Interviewer: The target is catalase peroxidase hpi from Peronosporaceae, with this sequence: MQFWLRILGVSPEEAVALAGRPRSVVLQKTLGFSGSYSNNSTMLSNEYFTVLLTESWTAVSAKEFKATNKDIYMLDTDLALLEAPELKIWVEKFAKDEMAFKKVLSSAWHKVMTADHFRADSY

The starting minibinder has 89 residues: QSKKEELKKELQEQLDKLRAEVEKLKDDEEVYKKLKKIVDELATAPKEKIIELMKEFFKILEEYGIDYDEVLNIFINFHDIAMALSKLQ

Here is the predicted structure of the unmutated complex.
Amino acid sequence: MQFWLRILGVSPEEAVALAGRPRSVVLQKTLGFSGSYSNNSTMLSNEYFTVLLTESWTAVSAKEFKATNKDIYMLDTDLALLEAPELKIWVEKFAKDEMAFKKVLSSAWHKVMTADHFRADSY
Amino acid sequence: QSKKEELKKELQEQLDKLRAEVEKLKDDEEVYKKLKKIVDELATAPKEKIIELMKEFFKILEEYGIDYDEVLNIFINFHDIAMALSKLQ
């Protein structure tokens, strides 16, 4: 998240949309986390934002939070979106407007995936 | 069973999903041929070619007025898995 904000110059709206991109459970576990915000992500949706806003979160480590009575996880950086008013407004908007989320996500993802050879090699 | 093996399996699952999405367009032979060729190339593409192939895929969707939310979902997953695999090697 911070890397994309600093290097690519994405807006707060774009950064929040990118945070809501799909995260597979297998990928999250490979990165050392317990799981994802969704176990049933078969279609692109605004589920990230609705889950982030509606669940109760308990820390399971310094960087990771678990939803009460669910096998659903968020990172400290995800919950941080709720602490900054300039970011939270977009979390709330995308939770209410899935089409707006999808349009911003598509545009932002294409922006960060453009043919910038330096950016592609940084991964 | 390593995490690397699981990621490879998930990468293949994303390719299978992408092929299924392209098969939905089978009745439009012009677009189907173009997209199928890209999917077949993607299956064996080195990581350096993945972004180029994805861009070409989306360009064709734009040209034919096809809006495929599921393709975006698949490509984000595919890209993130492919990058994670390259770091494990």
């Amino acid at each position: 998240m911070q890397f994309w904000l600093r290097i690519l110059g994405v807006s707060p709206e774009e950064a929040v949309a990118l945070a809501g991109r799909p995260r597979s459970v297998v990928l999250q576990k490979t990165l050392g986390f317990s799981g994802s915000y969704s176990n049933n992500s078969t279609m692109l949706s605004n589920e990230y934002f609705t889950v982030l806003l509606t669940e109760s979160w308990t820390a399971v480590s310094a960087k990771e939070f678990k939803a009460t009575n669910k096998d659903i996880y968020m990172l400290d950086t995800d919950l941080a979106l709720l602490e900054a008013p300039e970011l939270k407004i977009w979390v709330e908007k995308f939770a209410k407007d899935e089409m707006a989320f999808k349009k911003v996500l598509s545009s932002a993802w294409h922006k960060v995936m453009t043919a910038d050879h330096f950016r592609a090699d940084s991964y | 069973q390593s995490k690397k093996e699981e990621l490879k399996k998930e990468l293949q699952e994303q390719l299978d999903k992408l092929r299924a999405e392209v098969e939905k367009l089978k009745d439009d032979e012009e677009v189907y041929k173009k997209l199928k060729k890209i999917v077949d190339e993607l299956a064996t593409a080195p990581k350096e070619k993945i972004i180029e192939l994805m861009k070409e895929f989306f360009k064709i969707l734009e040209e034919y007025g096809i809006d495929y939310d599921e393709v975006l979902n698949i490509f984000i997953n595919f890209h993130d898995i492919a990058m994670a695999l390259s770091k494990l090697q």

Where do they meet?

Designer: Binder helices 3 and 4 cover a largely hydrophobic surface around target L44, W109 and M113, with salt bridges from binder D69 to target K102 and binder D80 to target R21. Binder helix 1 rests against target V26, L27 and T30. All structures and outcomes here are computed rather than measured, so real binding may differ.

Interviewer: What does E10M/I51F, or rather the pair E10->M/I51->F, do to the binder?

Designer: It is predicted to be severely damaging. Originally, binder E10 in helix 1 hydrogen-bonds to target S24 and touches V26, while binder I51 in helix 3 meets target M113. The mutant cannot be placed reliably on the target, and neither substitution can be blamed alone.

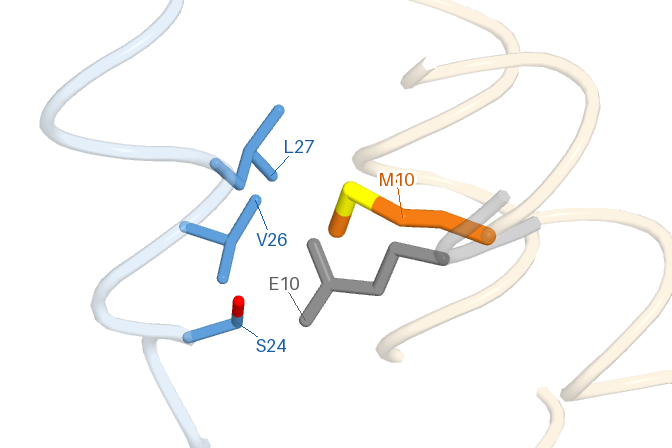
Binder E10->M near target S24, V26 and L27, with the old side chain gray, the new one orange and target residues blue. Each close-up shows one of several predicted models, with close polar atoms joined by dashes; some don't hold up in repeat predictions, and the text doesn't count them.

Interviewer: What about N73->A in helix 4?

Designer: That is expected to help, and it becomes the running best. Alanine keeps asparagine's contact with target L44. Binder D69 replaces L72 against that leucine, and binder N77 gains a hydrogen bond to the backbone of target T42. The smaller side chain may let the helix settle better against this loop.

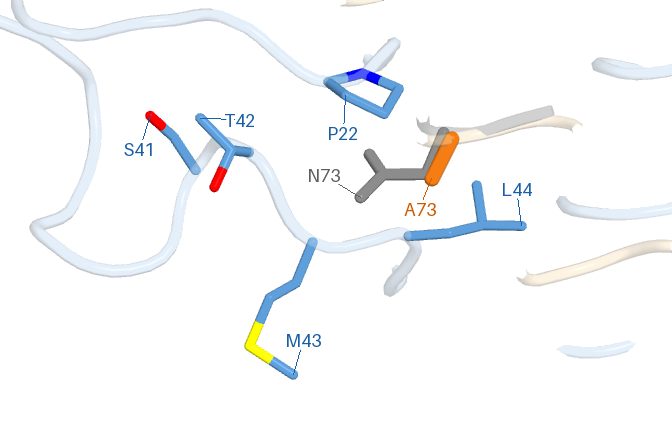
Binder N73->A with target P22, T42, M43 and L44.

Interviewer: And I51->S?

Designer: It is predicted to be tolerated, with no gain, so it isn't kept. Serine only grazes target M113, but binder M54 comes into contact with that residue, perhaps compensating for the lost isoleucine.

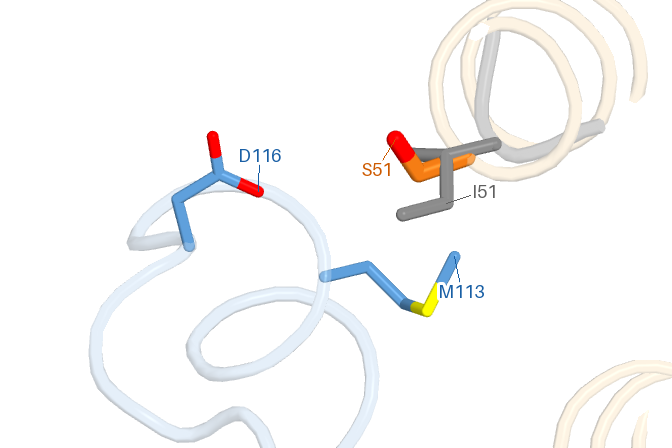
Binder I51->S beside target M113 and D116.

Interviewer: How does K3->T/E6->K fare in helix 1?

Designer: The pair is expected to be neutral, and the running best stays. Threonine rests on target T30, which the old lysine only brushed. Binder position 6 remains at the fringe of target V26 with either charge.

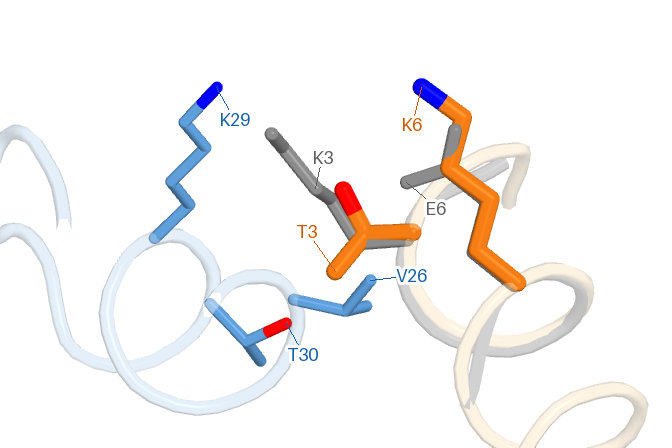
Binder K3->T/E6->K with target V26, K29 and T30.

Interviewer: What happens with K55->R in helix 3?

Designer: No real change is predicted, so lysine stays. It skims target M113 and T114, and arginine, also positive, skims only T114.

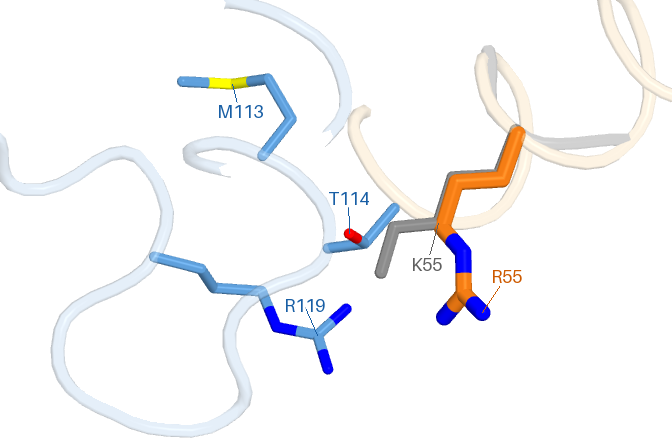
Binder K55->R near target M113, T114 and R119.

Interviewer: And L88->I, near the end of helix 4?

Designer: This is predicted to be tolerated but isn't carried forward. Both isomers scarcely reach target T30, which may be why the branching matters little.

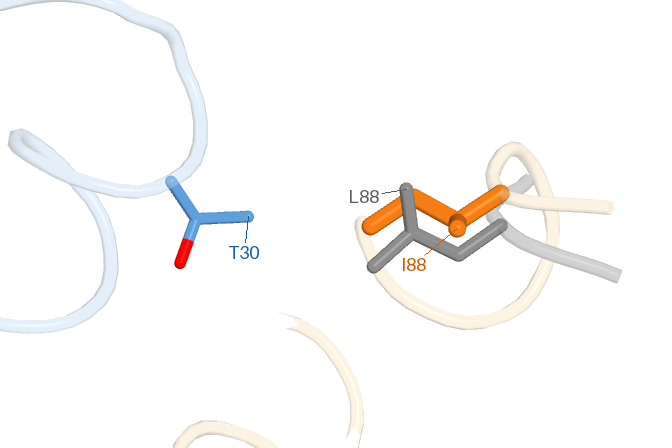
Binder L88->I beside target T30.

Interviewer: What about E10->K/L88->N?

Designer: Together they are expected to hurt badly, leaving no dependable model of the complex. Lysine cannot accept a hydrogen bond from target S24 as glutamate can, and binder L88 was peripheral. That makes position 10 the likelier cause, though this mutant doesn't isolate it.

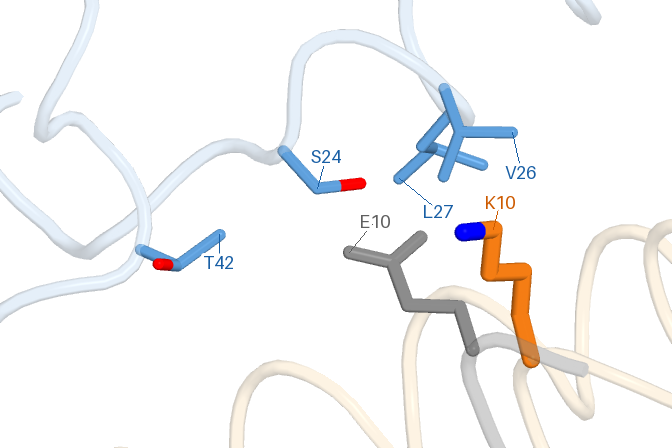
Binder E10->K with target S24, V26, L27 and T42.

Interviewer: How about K8->E in helix 1?

Designer: The charge reversal is predicted to be tolerated, leaving the running best unchanged. Neither side chain makes lasting contact with the target. Binder F75 loses touch with target W109, at no evident cost.

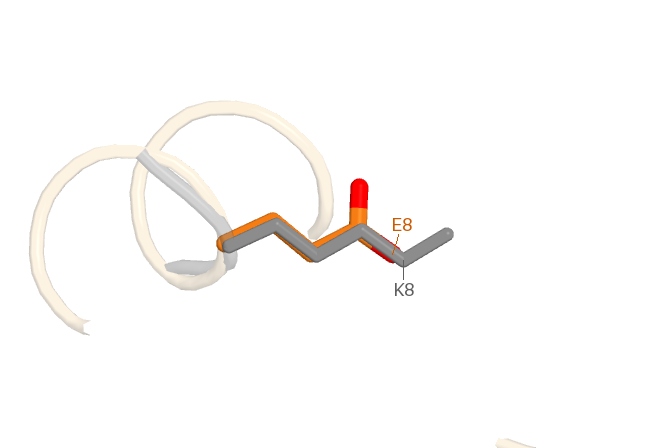
Binder K8->E, with no target residue close enough to draw.

Interviewer: What does H79->M do in helix 4?

Designer: It is predicted to be advantageous and joins N73->A in the running best. Histidine touched target W109, whereas methionine reaches both W109 and M113. Binder M54 also engages target M113, although binder L7 leaves target V26. A flexible, nonpolar chain probably fits this hydrophobic patch better than a polar ring.

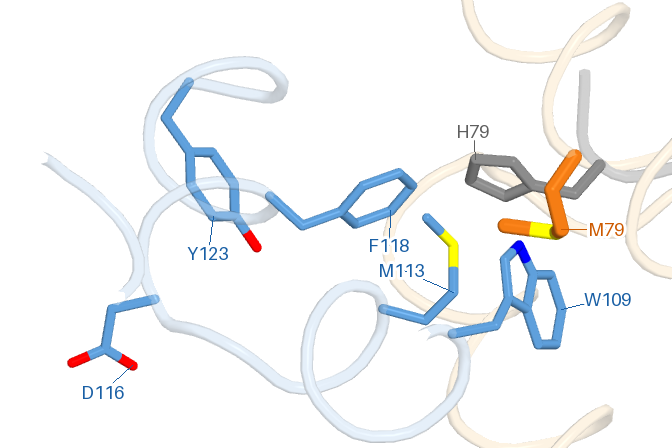
Binder H79->M among target W109, M113 and F118.

Interviewer: And I51->S on this new background?

Designer: Again it is expected to be neutral and isn't kept. Here isoleucine lies against target F118, while serine hydrogen-bonds to the backbone of target M113. Binder K55 also loses target T114, so the gains and losses may roughly cancel.

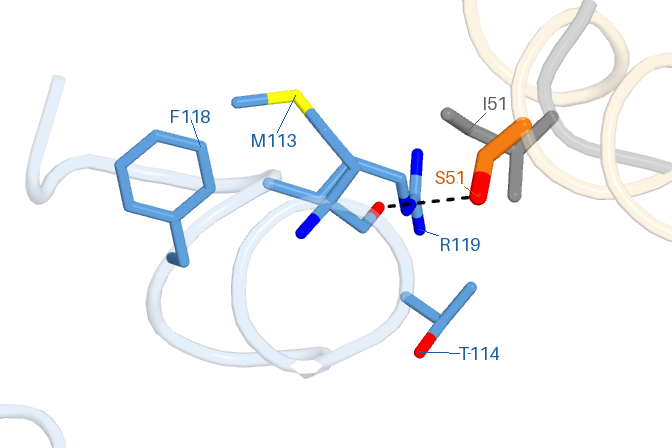
Binder I51->S with target M113, T114, F118 and R119.

Interviewer: What comes of K55->R/M79->Y?

Designer: That mutant is predicted to be damaging. Position 55 trades target T114 for a hydrogen bond with target H117. Tyrosine keeps target M113 but loses W109, and binder M54 slips off target M113. Since K55->R was neutral on an earlier background, the rigid tyrosine is the more plausible culprit.

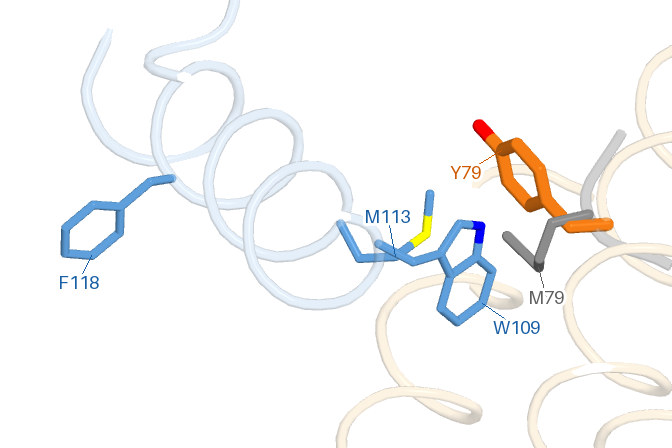
Binder M79->Y beside target W109, M113 and F118.

Interviewer: And A73->V?

Designer: Valine is expected to hurt, so alanine stays. It touches target P22 as well as L44, but binder I76 loses target L105, binder L7 loses target L27, and binder E10 loses its hydrogen bond to target S24. With both asparagine and valine behind alanine, extra bulk here seems to disturb how the binder sits.

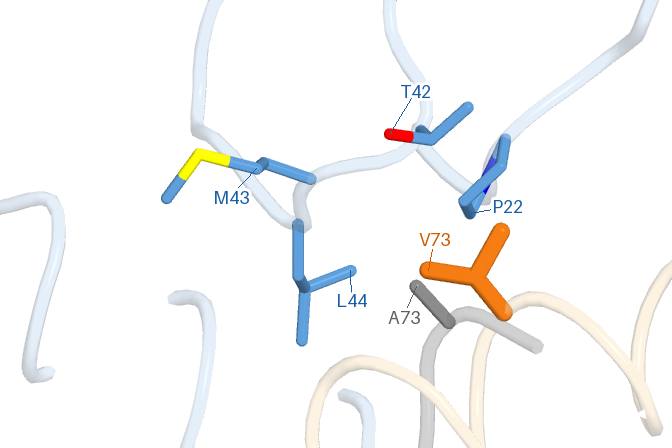
Binder A73->V with target P22, T42, M43 and L44.

Interviewer: How does M54->W fare in helix 3?

Designer: It is predicted to be highly damaging. Methionine lay against target W109 and M113, and with tryptophan no trustworthy bound arrangement emerges. The large indole ring may simply not fit.

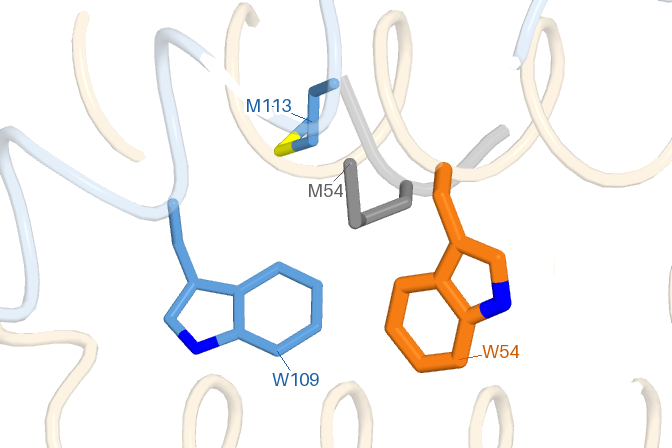
Binder M54->W near target W109 and M113.

Interviewer: What about D69->I in helix 4?

Designer: This is expected to hurt and is dropped. Isoleucine still touches target L44 and K102 but cannot form aspartate's salt bridge with that lysine, which probably explains the cost. New contacts from binder K47 and I51 to target A120 don't make up the difference.

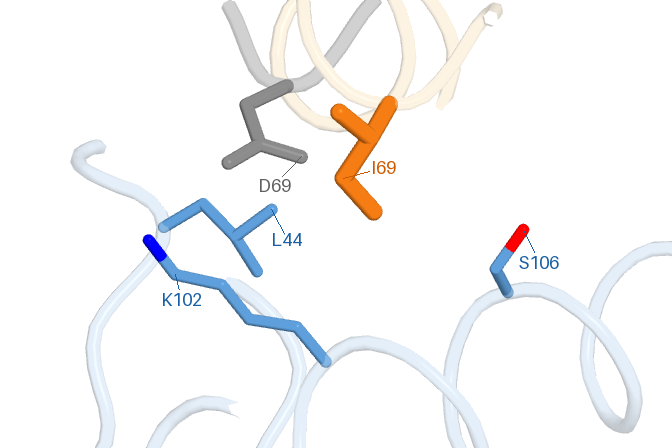
Binder D69->I with target L44, K102 and S106.

Interviewer: And E48->S/Y68->S?

Designer: The pair is predicted to be advantageous, and both enter the running best. Binder position 48, in helix 3, has no persistent target contact before or after. Binder Y68, in a loop, only brushed target S106, and serine has no steady partner. The contacts don't explain the gain, and neither substitution can take sole credit.

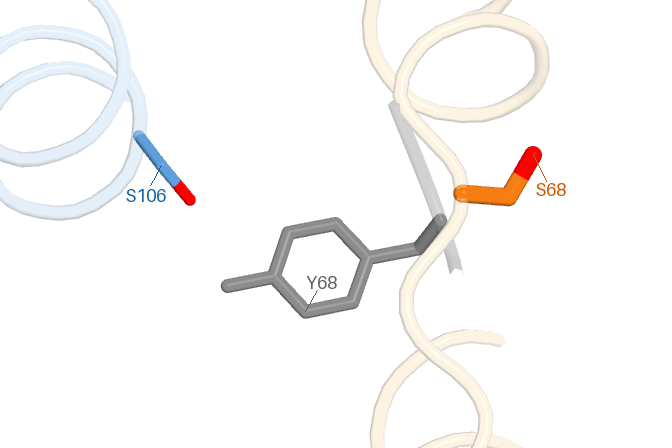
Binder Y68->S beside target S106.

Interviewer: What does E10->Q do?

Designer: It is expected to hurt greatly. Glutamine still touches target V26, but hydrogen-bonds to target T30 instead of S24. Binder L7 loses target L27, and binder M54 loses target W109 and M113, though some new contacts form elsewhere. Because glutamine is nearly glutamate's size, this suggests that the charged carboxylate's bond to target S24 helps position the whole binder.

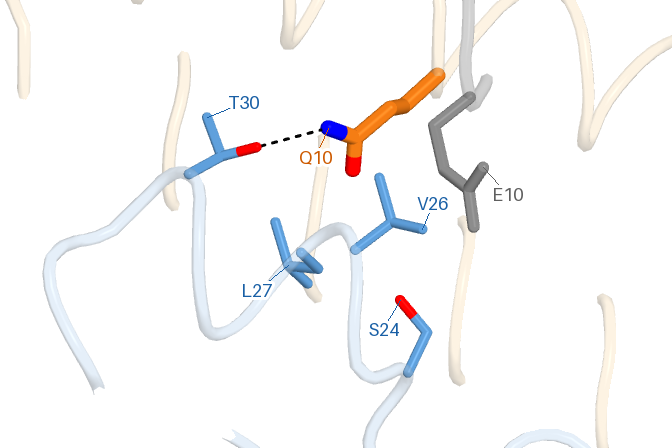
Binder E10->Q with target S24, V26, L27 and T30.

Interviewer: Which design is best overall?

Designer: The one carrying E48->S/Y68->S/N73->A/H79->M. It is predicted to be far better than the start, with a confidently modelled interface. Its sequence is: QSKKEELKKELQEQLDKLRAEVEKLKDDEEVYKKLKKIVDELATAPKSKIIELMKEFFKILEEYGIDSDEVLAIFINFMDIAMALSKLQ

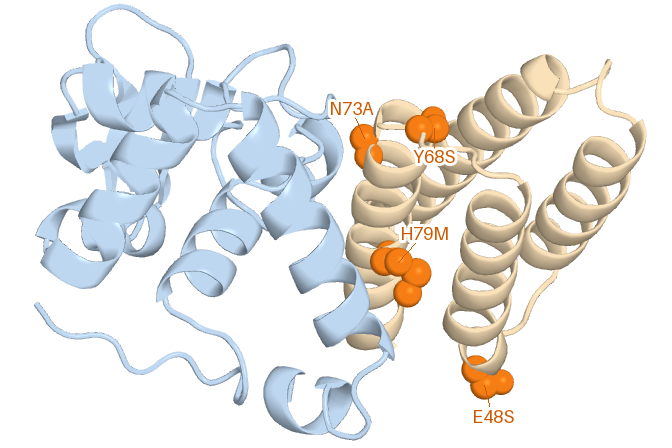
The final complex, with the target pale blue, the binder pale orange and side chains that differ from the start as orange spheres.

Interviewer: So what does this target want from a binder?

Designer: The predictions favor a hydrophobic center held by specific polar contacts. Flexible methionines at binder positions 54 and 79 cover target W109 and M113, while binder L72, F75 and I76 also surround that tryptophan. A small alanine at binder 73 suits the loop at target L44, with binder N77 bonding to the backbone of target T42.

They also favor glutamate at binder 10 for target S24 and aspartate at binder 69 for target K102. Binder D80 pairs with target R21, though it is never varied. Serines at binder 48 and 68 are favored as a pair, for unclear reasons, and binder positions 3, 6, 8, 51, 55 and 88 accept at least some change.

The predictions argue against replacing binder E10, even with glutamine, or giving up the salt bridge from binder D69. They also disfavor extra bulk at binder 73, tryptophan at 54 and, less certainly, a rigid ring at 79.